# Designing a minibinder against a Rieske protein

The target is a Rieske 2Fe-2S domain-containing protein.

Target sequence: MSTDLSPGQGAGQGAGQGTGQGAGLHHLGPLDQVPVGEGRAFGVAGEQIAVFRLRDGSLRAVSAICPHKGGPIADGTIDQAVVMCPLHQHAFELDTGCSTTGAGPLRSYPVFADGNRNIVLQLP

Starting binder sequence: SAAEYRRRYNLYKRGKRVLFPYLSFPLKVRIQKGFMDVIEDPGDEEAHRELREAVEDGLESIEDERIREEARGRMEEILAEL

Backbone model:
């Protein structure tokens, strides 16, 4: 549906419909899509983003593609601070995306649950 | 084959849902690595043995007997298909 968007970013800013196109806030749907202790990948405005739900109920969002060899970050093992990619076990801080094992960093993104328990992601 | 890789990868994801809610981070990492080693070389008997040992250590760390034995049954099904 939104996959046919072209670069025309200046004209499309703030006017997106459905998925919240481009920069800004994107609504990803109900919080229950992401079980506690797990992550789920979302396609958002052409980006692949992993959203994790931590034991304390907080959310974290980072790039879903491991910079090492493209491993699926959303399937990684987490604690409160770190996600470990399943393929080659490179680890990344969930708050910053910085690698703790020498891989290139993930990008991190502000994410929260709104008053209706929907996930809201901010893209730059 | 891509289909066989995908099938085994889904077994790993099912195993995570069964066990990881109850496990320490080091045990989760061991089991994750064990699954990946088997997926990368399904004929490696040592990898299968190491995965089963990691899963058994994970199960033994679960204090509630009812939860442990339910998880054991589910994990036996998953490992038998791997």
């Amino acid at each position: 549906m939104s996959t046919d968007l072209s670069p025309g970013q200046g004209a499309g800013q703030g006017a997106g419909q459905g998925t919240g196109q481009g920069a800004g806030l994107h609504h990803l749907g109900p919080l229950d899509q992401v079980p506690v202790g797990e992550g789920r990948a979302f396609g958002v405005a052409g980006e692949q983003i992993a959203v994790f739900r931590l034991r304390d109920g907080s959310l974290r969002a980072v790039s879903a593609i491991c910079p090492h060899k493209g491993g699926p970050i959303a399937d990684g093992t987490i604690d409160q601070a770190v996600v470990m990619c399943p393929l080659h076990q490179h680890a990344f801080e969930l708050d910053t995306g910085c690698s703790t094992t020498g891989a290139g960093p993930l990008r991190s993104y502000p994410v929260f649950a709104d008053g209706n328990r929907n996930i809201v992601l901010q893209l730059p | 084959s891509a289909a066989e890789y995908r099938r085994r990868y889904n077994l790993y994801k099912r195993g995570k849902r069964v066990l990881f809610p109850y496990l320490s981070f080091p045990l989760k990492v061991r089991i994750q690595k064990g699954f990946m080693d088997v997926i990368e070389d399904p004929g490696d008997e040592e990898a299968h043995r190491e995965l089963r040992e990691a899963v058994e250590d994970g199960l033994e760390s679960i204090e509630d007997e009812r939860i442990r034995e339910e998880a054991r049954g589910r994990m036996e099904e998953i490992l038998a298909e791997l």

All structures and outcomes here are computed rather than measured, so binding is a prediction based on how a model rates the interface.

Trial 1. What happens when the starting binder takes G15A in helix 1 and R66E in helix 4? Result: predicted affinity falls. Neither original residue holds a steady contact with the target, yet the model cannot place the variant reliably. The contacts do not explain this, and the starting design remains the current lead.

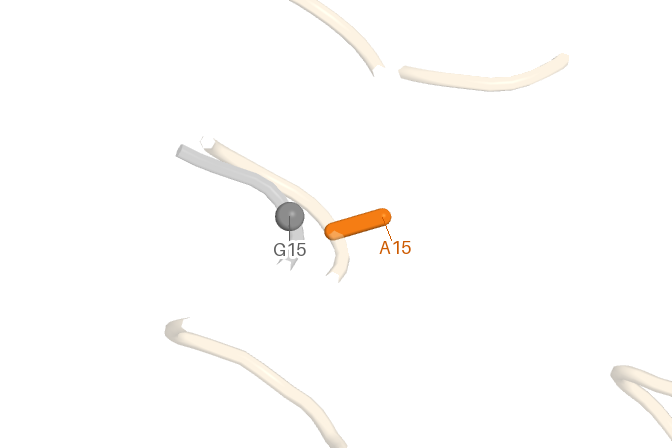
G15A, with no target residue near enough to draw; close-ups show old side chains in gray, new ones in orange and target residues in blue. In every panel, a dashed line is a polar contact in that particular model; the text follows the consensus of the predictions, so the two can differ.

Trial 2. How does the binder fare with Y12R in helix 1 and K33F in helix 2? Result: predicted affinity drops. In the current lead, Tyr12 rests against target Pro86 and hydrogen-bonds to the backbone of target Asp75, while Lys33 only grazes target Gln89. The variant has no dependable pose. Aromatic rings stack well on proline, so losing the ring may matter, though Phe33 could also be responsible.

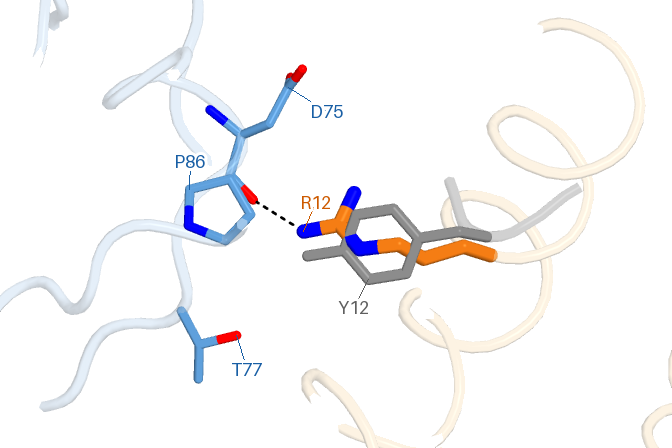
Y12R beside target Asp75, Thr77 and Pro86.

Trial 3. What do Y12F, K16T and F20Y do together in helix 1? Result: predicted affinity holds about level, and the current lead stays. Phe12 keeps the contact with target Pro86, and Tyr20 lies against target Thr77 as Phe20 does. Positions 12 and 16 both lose their hydrogen bonds to the backbone of target Asp75, while binder Gln32 gains one to the backbone of target Cys85. The ring at 12 may therefore count for more than its hydroxyl.

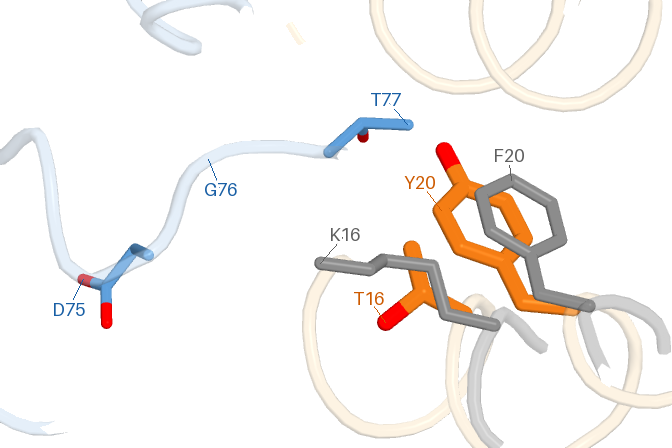
F20Y and K16T near target Asp75, Gly76 and Thr77.

Trial 4. What follows from Q32N and E40R, both in helix 2? Result: predicted affinity rises sharply, and this variant becomes the current lead. Gln32 hydrogen-bonds to target Thr77 and touches Pro86; the shorter Asn32 instead packs against target Met84 and bonds to the Pro86 backbone. Glu40 has no steady partner, but Arg40, a long hydrogen-bond donor, reaches target His88 and the Leu87 backbone. Binder Phe25 and Met36 also gain packing, on target Val82 and Leu87 respectively. Either substitution, or both, could drive the gain.

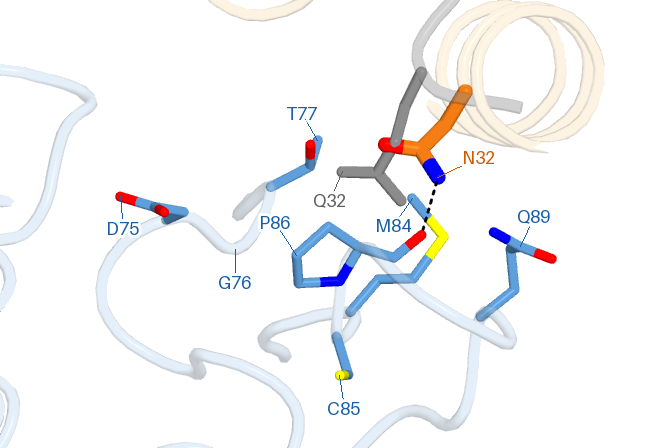
Q32N among target Thr77, Met84, Cys85 and Pro86.

Trial 5. What if A3E in helix 1 accompanies N32Q, which restores the original glutamine? Result: there is a large fall in predicted affinity. Position 3 makes no steady contact in either form. Gln32 returns to target Thr77 and also bonds to target Gln89, but gives up the Met84 packing and the Pro86 backbone bond. Since Arg40 is still present, position 32 probably contributed to the previous gain, although an effect of Glu3 cannot be excluded.

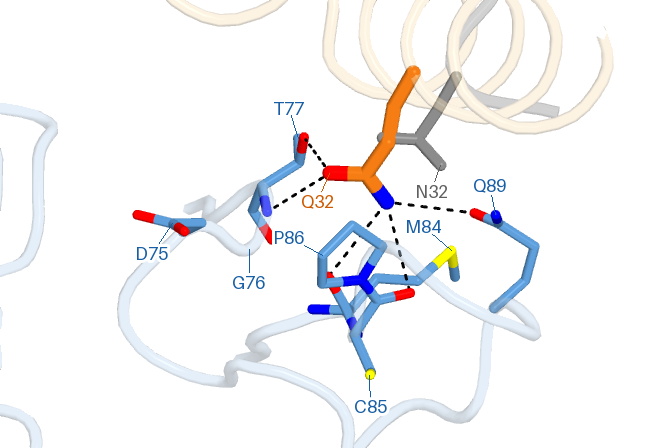
N32Q near target Thr77, Met84, Pro86 and Gln89.

Trial 6. How does the current lead respond to K16R and R17E in helix 1, with F25Y in helix 2? Result: predicted affinity falls steeply. In the current lead, Lys16 bonds to target Thr77 and the Asp75 backbone, Arg17 forms a salt bridge with target Glu38, and Phe25 lies across target Thr77, Ile78, Asp79 and Val82. No reliable pose emerges for the variant. Glu17 would face a like charge, and Tyr25 would bring a hydroxyl into a packed site; either might hurt.

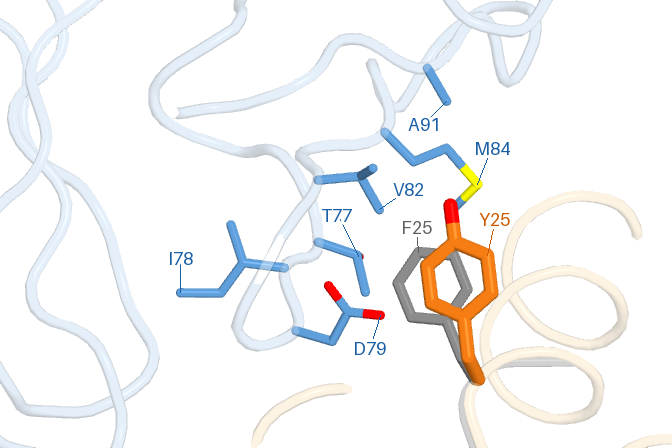
F25Y overlaid on the earlier pose, with target Thr77, Ile78, Asp79 and Val82.

Trial 7. Where do Y5L and R17E in helix 1, plus F25V, take the design? Result: far down in predicted affinity. The model again finds no trustworthy placement. Tyr5 only brushes target Leu87, so the other changes are likelier causes: Glu17 cannot keep the salt bridge to target Glu38, and valine is probably too small to cover the surface under Phe25.

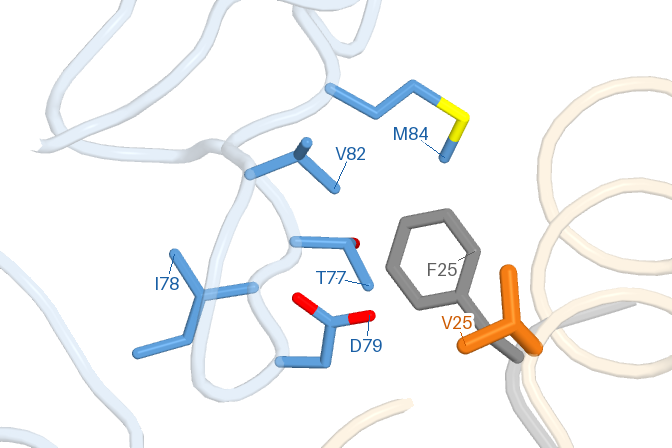
F25V overlaid on the earlier pose, with target Thr77, Ile78, Asp79 and Val82.

Trial 8. What comes of combining Y5M, K16E and F25H? Result: predicted affinity drops heavily. The pose is uncertain even with binder Arg17 intact. Glu16 cannot donate the hydrogen bonds that Lys16 does, and would put negative charge near target Asp75. His25 keeps a ring, but a smaller, more polar one. Both are plausible costs, and neither can be separated from Met5.

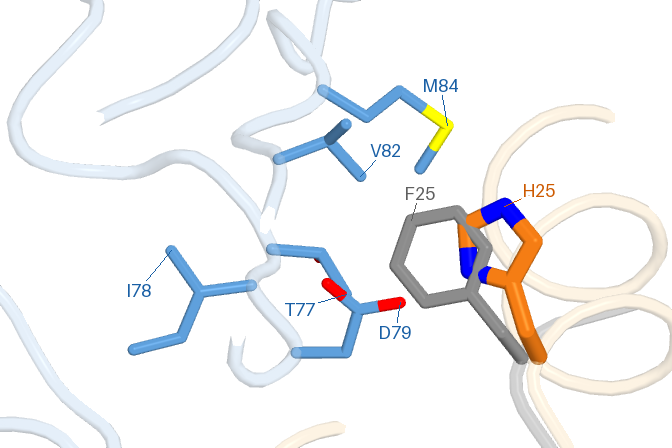
F25H overlaid on the earlier pose, with target Thr77, Ile78, Asp79 and Val82.

Trial 9. What is the effect of K16H together with N32Y? Result: a steep fall in predicted affinity. The variant cannot be positioned with confidence. Asn32 sits against target Met84 and Pro86, where a bulky, rigid tyrosine may not fit. Histidine at 16 also lacks lysine's reach toward target Asp75 and Thr77.

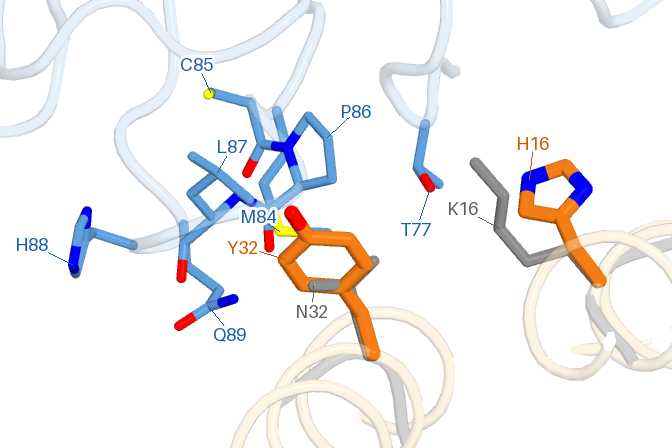
N32Y and K16H overlaid on the earlier pose, with target Thr77, Met84, Pro86 and Gln89.

Trial 10. How do Y9W in helix 1 and L27R and N32M in helix 2 change things? Result: predicted affinity rises, and all three pass into the current lead. Tyr9 contacts only target Asp75; the broader Trp9 keeps a hydrogen bond and packing there while also covering target Pro72, Pro86 and Leu87. Met32 trades asparagine's backbone bond for packing across target Gly76, Thr77, Met84 and Pro86. Position 27 has no steady contact before or after. Wider nonpolar coverage likely explains the gain, though no substitution is tested alone.

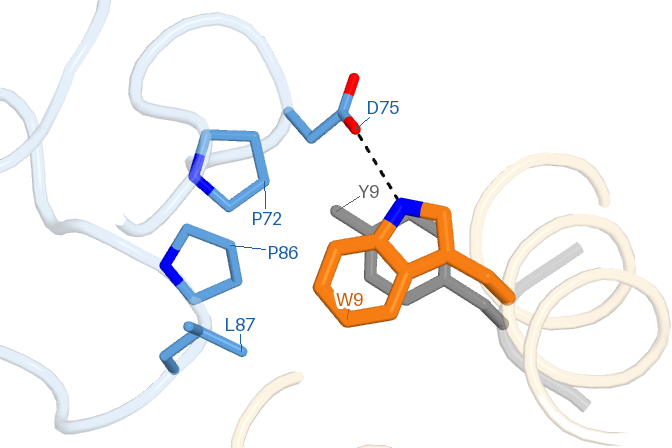
Y9W with target Pro72, Asp75, Pro86 and Leu87.

Trial 11. What happens with K16N, R17N and F20Y along helix 1? Result: predicted affinity declines. Lys16 bonds to the backbone of target Asp75 and Gly76, whereas Asn16 scarcely reaches the target. Asn17 replaces the salt bridge to target Glu38 with a hydrogen bond, and Tyr20 keeps the contacts of Phe20. Shortening and neutralizing the two basic residues is the likelier cost, although trial 3 tolerates losing Lys16 in another setting.

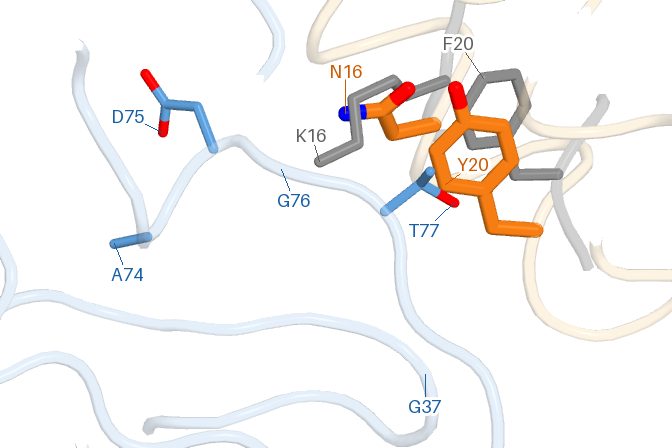
F20Y and K16N near target Asp75, Gly76 and Thr77.

Trial 12. How does helix 2 respond to F25R and V29L? Result: predicted affinity plunges. In the current lead, Phe25 and Val29 both pack against target Met84, with Phe25 extending over target Thr77, Ile78 and Asp79. The variant has no convincing pose. A charged, flexible arginine may be a poor replacement for the ring despite the nearby aspartate, and the larger Leu29 may add crowding.

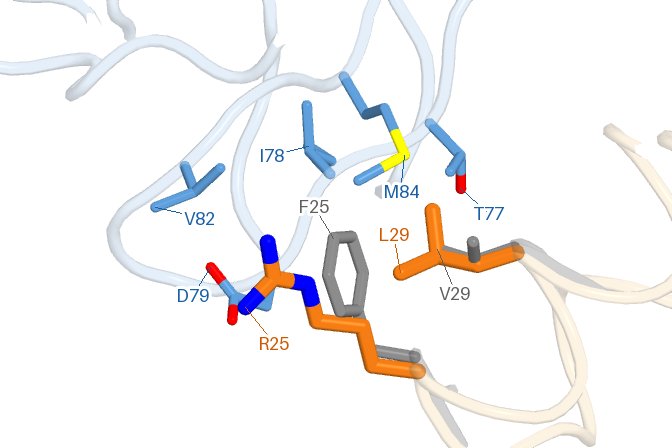
F25R and V29L overlaid on the earlier pose, with target Thr77, Ile78, Asp79 and Met84.

Trial 13. What do K13Q in helix 1 and R40V in helix 2 bring? Result: predicted affinity falls a long way. Gln13 hydrogen-bonds to target Asp75, where Lys13 packs. Val40 is short, has no side-chain donor and loses arginine's bond to the backbone of target Leu87. Backbone bonds from binder Phe20 and Pro21 to target Arg55 also disappear. The loss of Arg40 is a reasonable suspect, but Gln13 may contribute.

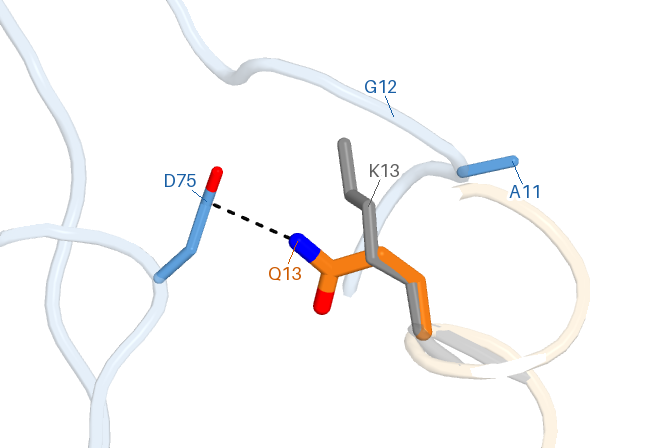
K13Q with target Ala11, Gly12 and Asp75, the old binder overlaid on the new pose.

Trial 14. How does the design fare with K16R, F25W and K33A? Result: predicted affinity goes down. Arg16 keeps lysine's backbone bonds and adds packing on target Asp75, and Trp25 keeps phenylalanine's contacts and adds target Val82. Ala33, however, loses the packing of Lys33 against target Gln89. That loss may outweigh the additions, or the larger residues may fit less comfortably; the contacts do not settle it.

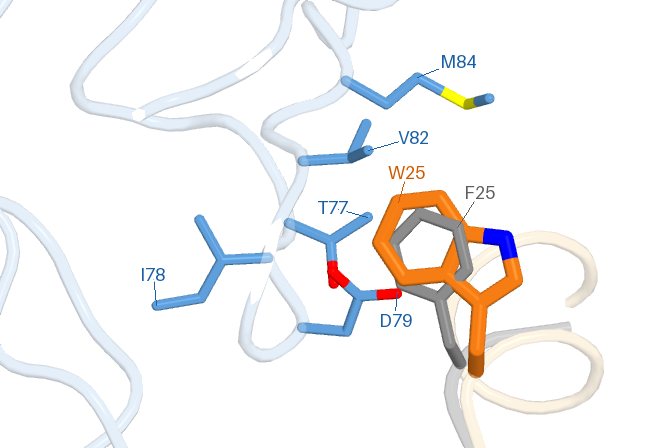
F25W with target Thr77, Ile78, Asp79, Val82 and Met84.

Trial 15. What follows from K13L in helix 1 and H48Y in helix 3? Result: predicted affinity climbs, making this variant the current lead. Leu13 packs against target Asp75 as Lys13 does, and position 48 has no steady target contact either way. Binder Met36 gains packing on target Leu87, while the backbone bonds to target Arg55 are lost. Leucine may pack more snugly or steady the helix, but the contacts offer no clear explanation.

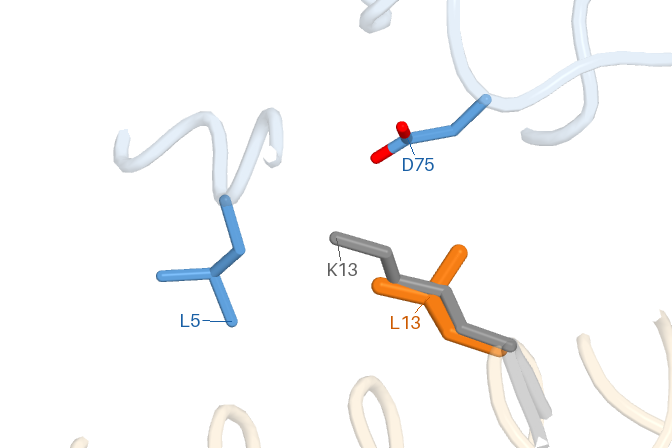
K13L near target Leu5 and Asp75.

Trial 16. What is the outcome of W9K paired with F25N? Result: predicted affinity falls markedly. Both substitutions replace an aromatic ring with a polar side chain, and the model finds no reliable pose. Lysine could pair with target Asp75, but is unlikely to replace the coverage that Trp9 gives target Pro72, Pro86 and Leu87. Asn25 similarly offers little surface for target Thr77, Ile78 and Asp79.

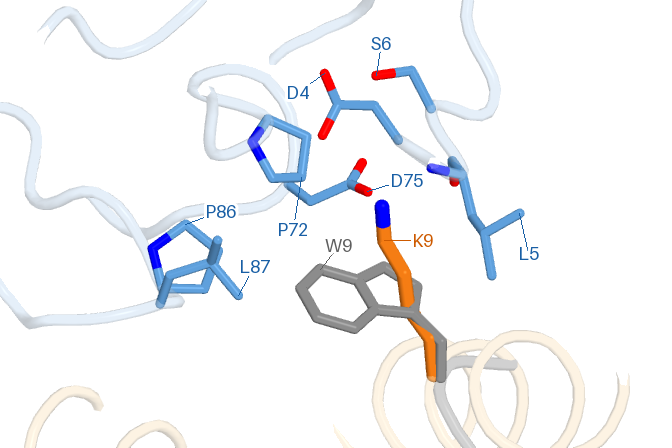
W9K overlaid on the earlier pose, with target Pro72, Asp75, Pro86 and Leu87.

Trial 17. What do K33R and R40E do in helix 2? Result: predicted affinity slips below that of the current lead. Arg33 preserves the packing against target Gln89. Glu40 only skims target His88 and cannot donate arginine's hydrogen bond to the Leu87 backbone, and binder Met36 also loses touch with Leu87. As in trial 13, the pattern suggests that Arg40 helps secure this target loop.

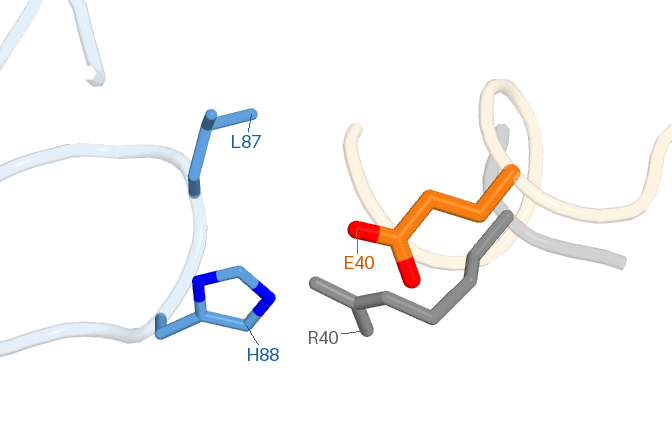
R40E beside target Leu87 and His88.

Trial 18. What happens when F25N is paired with R40Y? Result: predicted affinity drops sharply. The variant has no dependable placement. It replaces the ring over target Thr77, Ile78 and Asp79 along with the arginine that bonds to target Leu87, plausibly loosening helix 2 at two separate points. The current lead is unchanged.

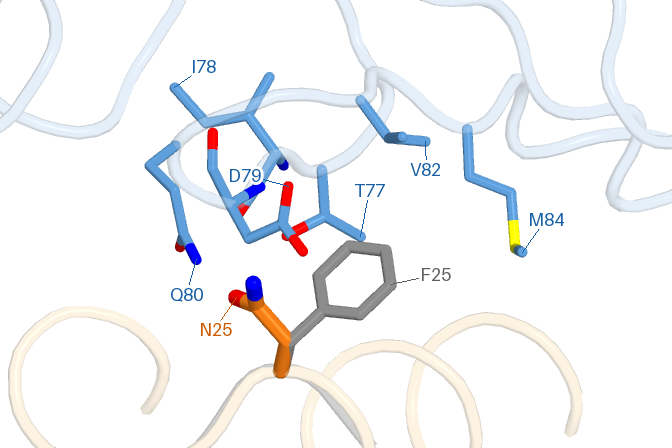
F25N overlaid on the earlier pose, with target Thr77, Ile78, Asp79 and Met84.

The best design overall comes from trial 15. It carries Y9W, K13L, L27R, Q32M, E40R and H48Y relative to the start, with a confidently modelled interface and much higher predicted affinity.

Final binder sequence: SAAEYRRRWNLYLRGKRVLFPYLSFPRKVRIMKGFMDVIRDPGDEEAYRELREAVEDGLESIEDERIREEARGRMEEILAEL

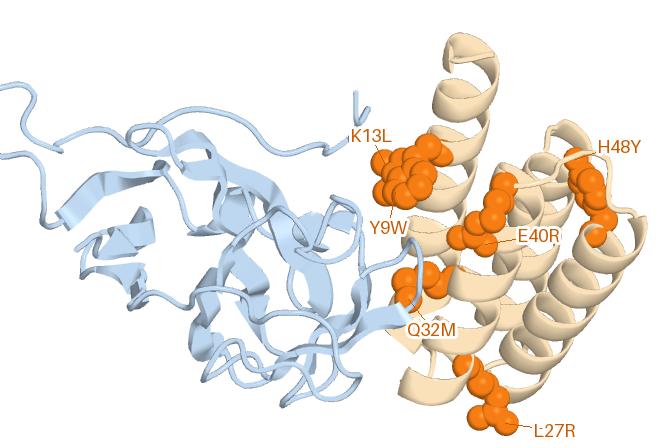
The final complex, with the target in pale blue, the binder in pale orange and side chains that differ from the start as orange spheres.

What does this target want from a binder? The predictions favor broad, mostly nonpolar packing around target Pro86, Leu87, Met84 and Thr77, edged by hydrogen bonds to the target's backbone. In binder helix 1, that means tryptophan at 9, an aromatic ring at 12 and leucine at 13, with Phe20 against target Thr77 and Lys16 reaching the backbone of target Asp75 and Gly76. In helix 2, they favor phenylalanine at 25, flexible methionine at 32 and arginine at 40 for the backbone of target Leu87, supported by packing from Lys28, Val29, Lys33 and Met36.

The predictions disfavor acidic residues at binder positions 16 and 17, near target Asp75 and Glu38, and glutamine or tyrosine at 32. Every variant that replaces Phe25, or removes Arg40 once it is installed, has lower predicted affinity. Because substitutions always come in groups, these preferences are inferences from recurring patterns.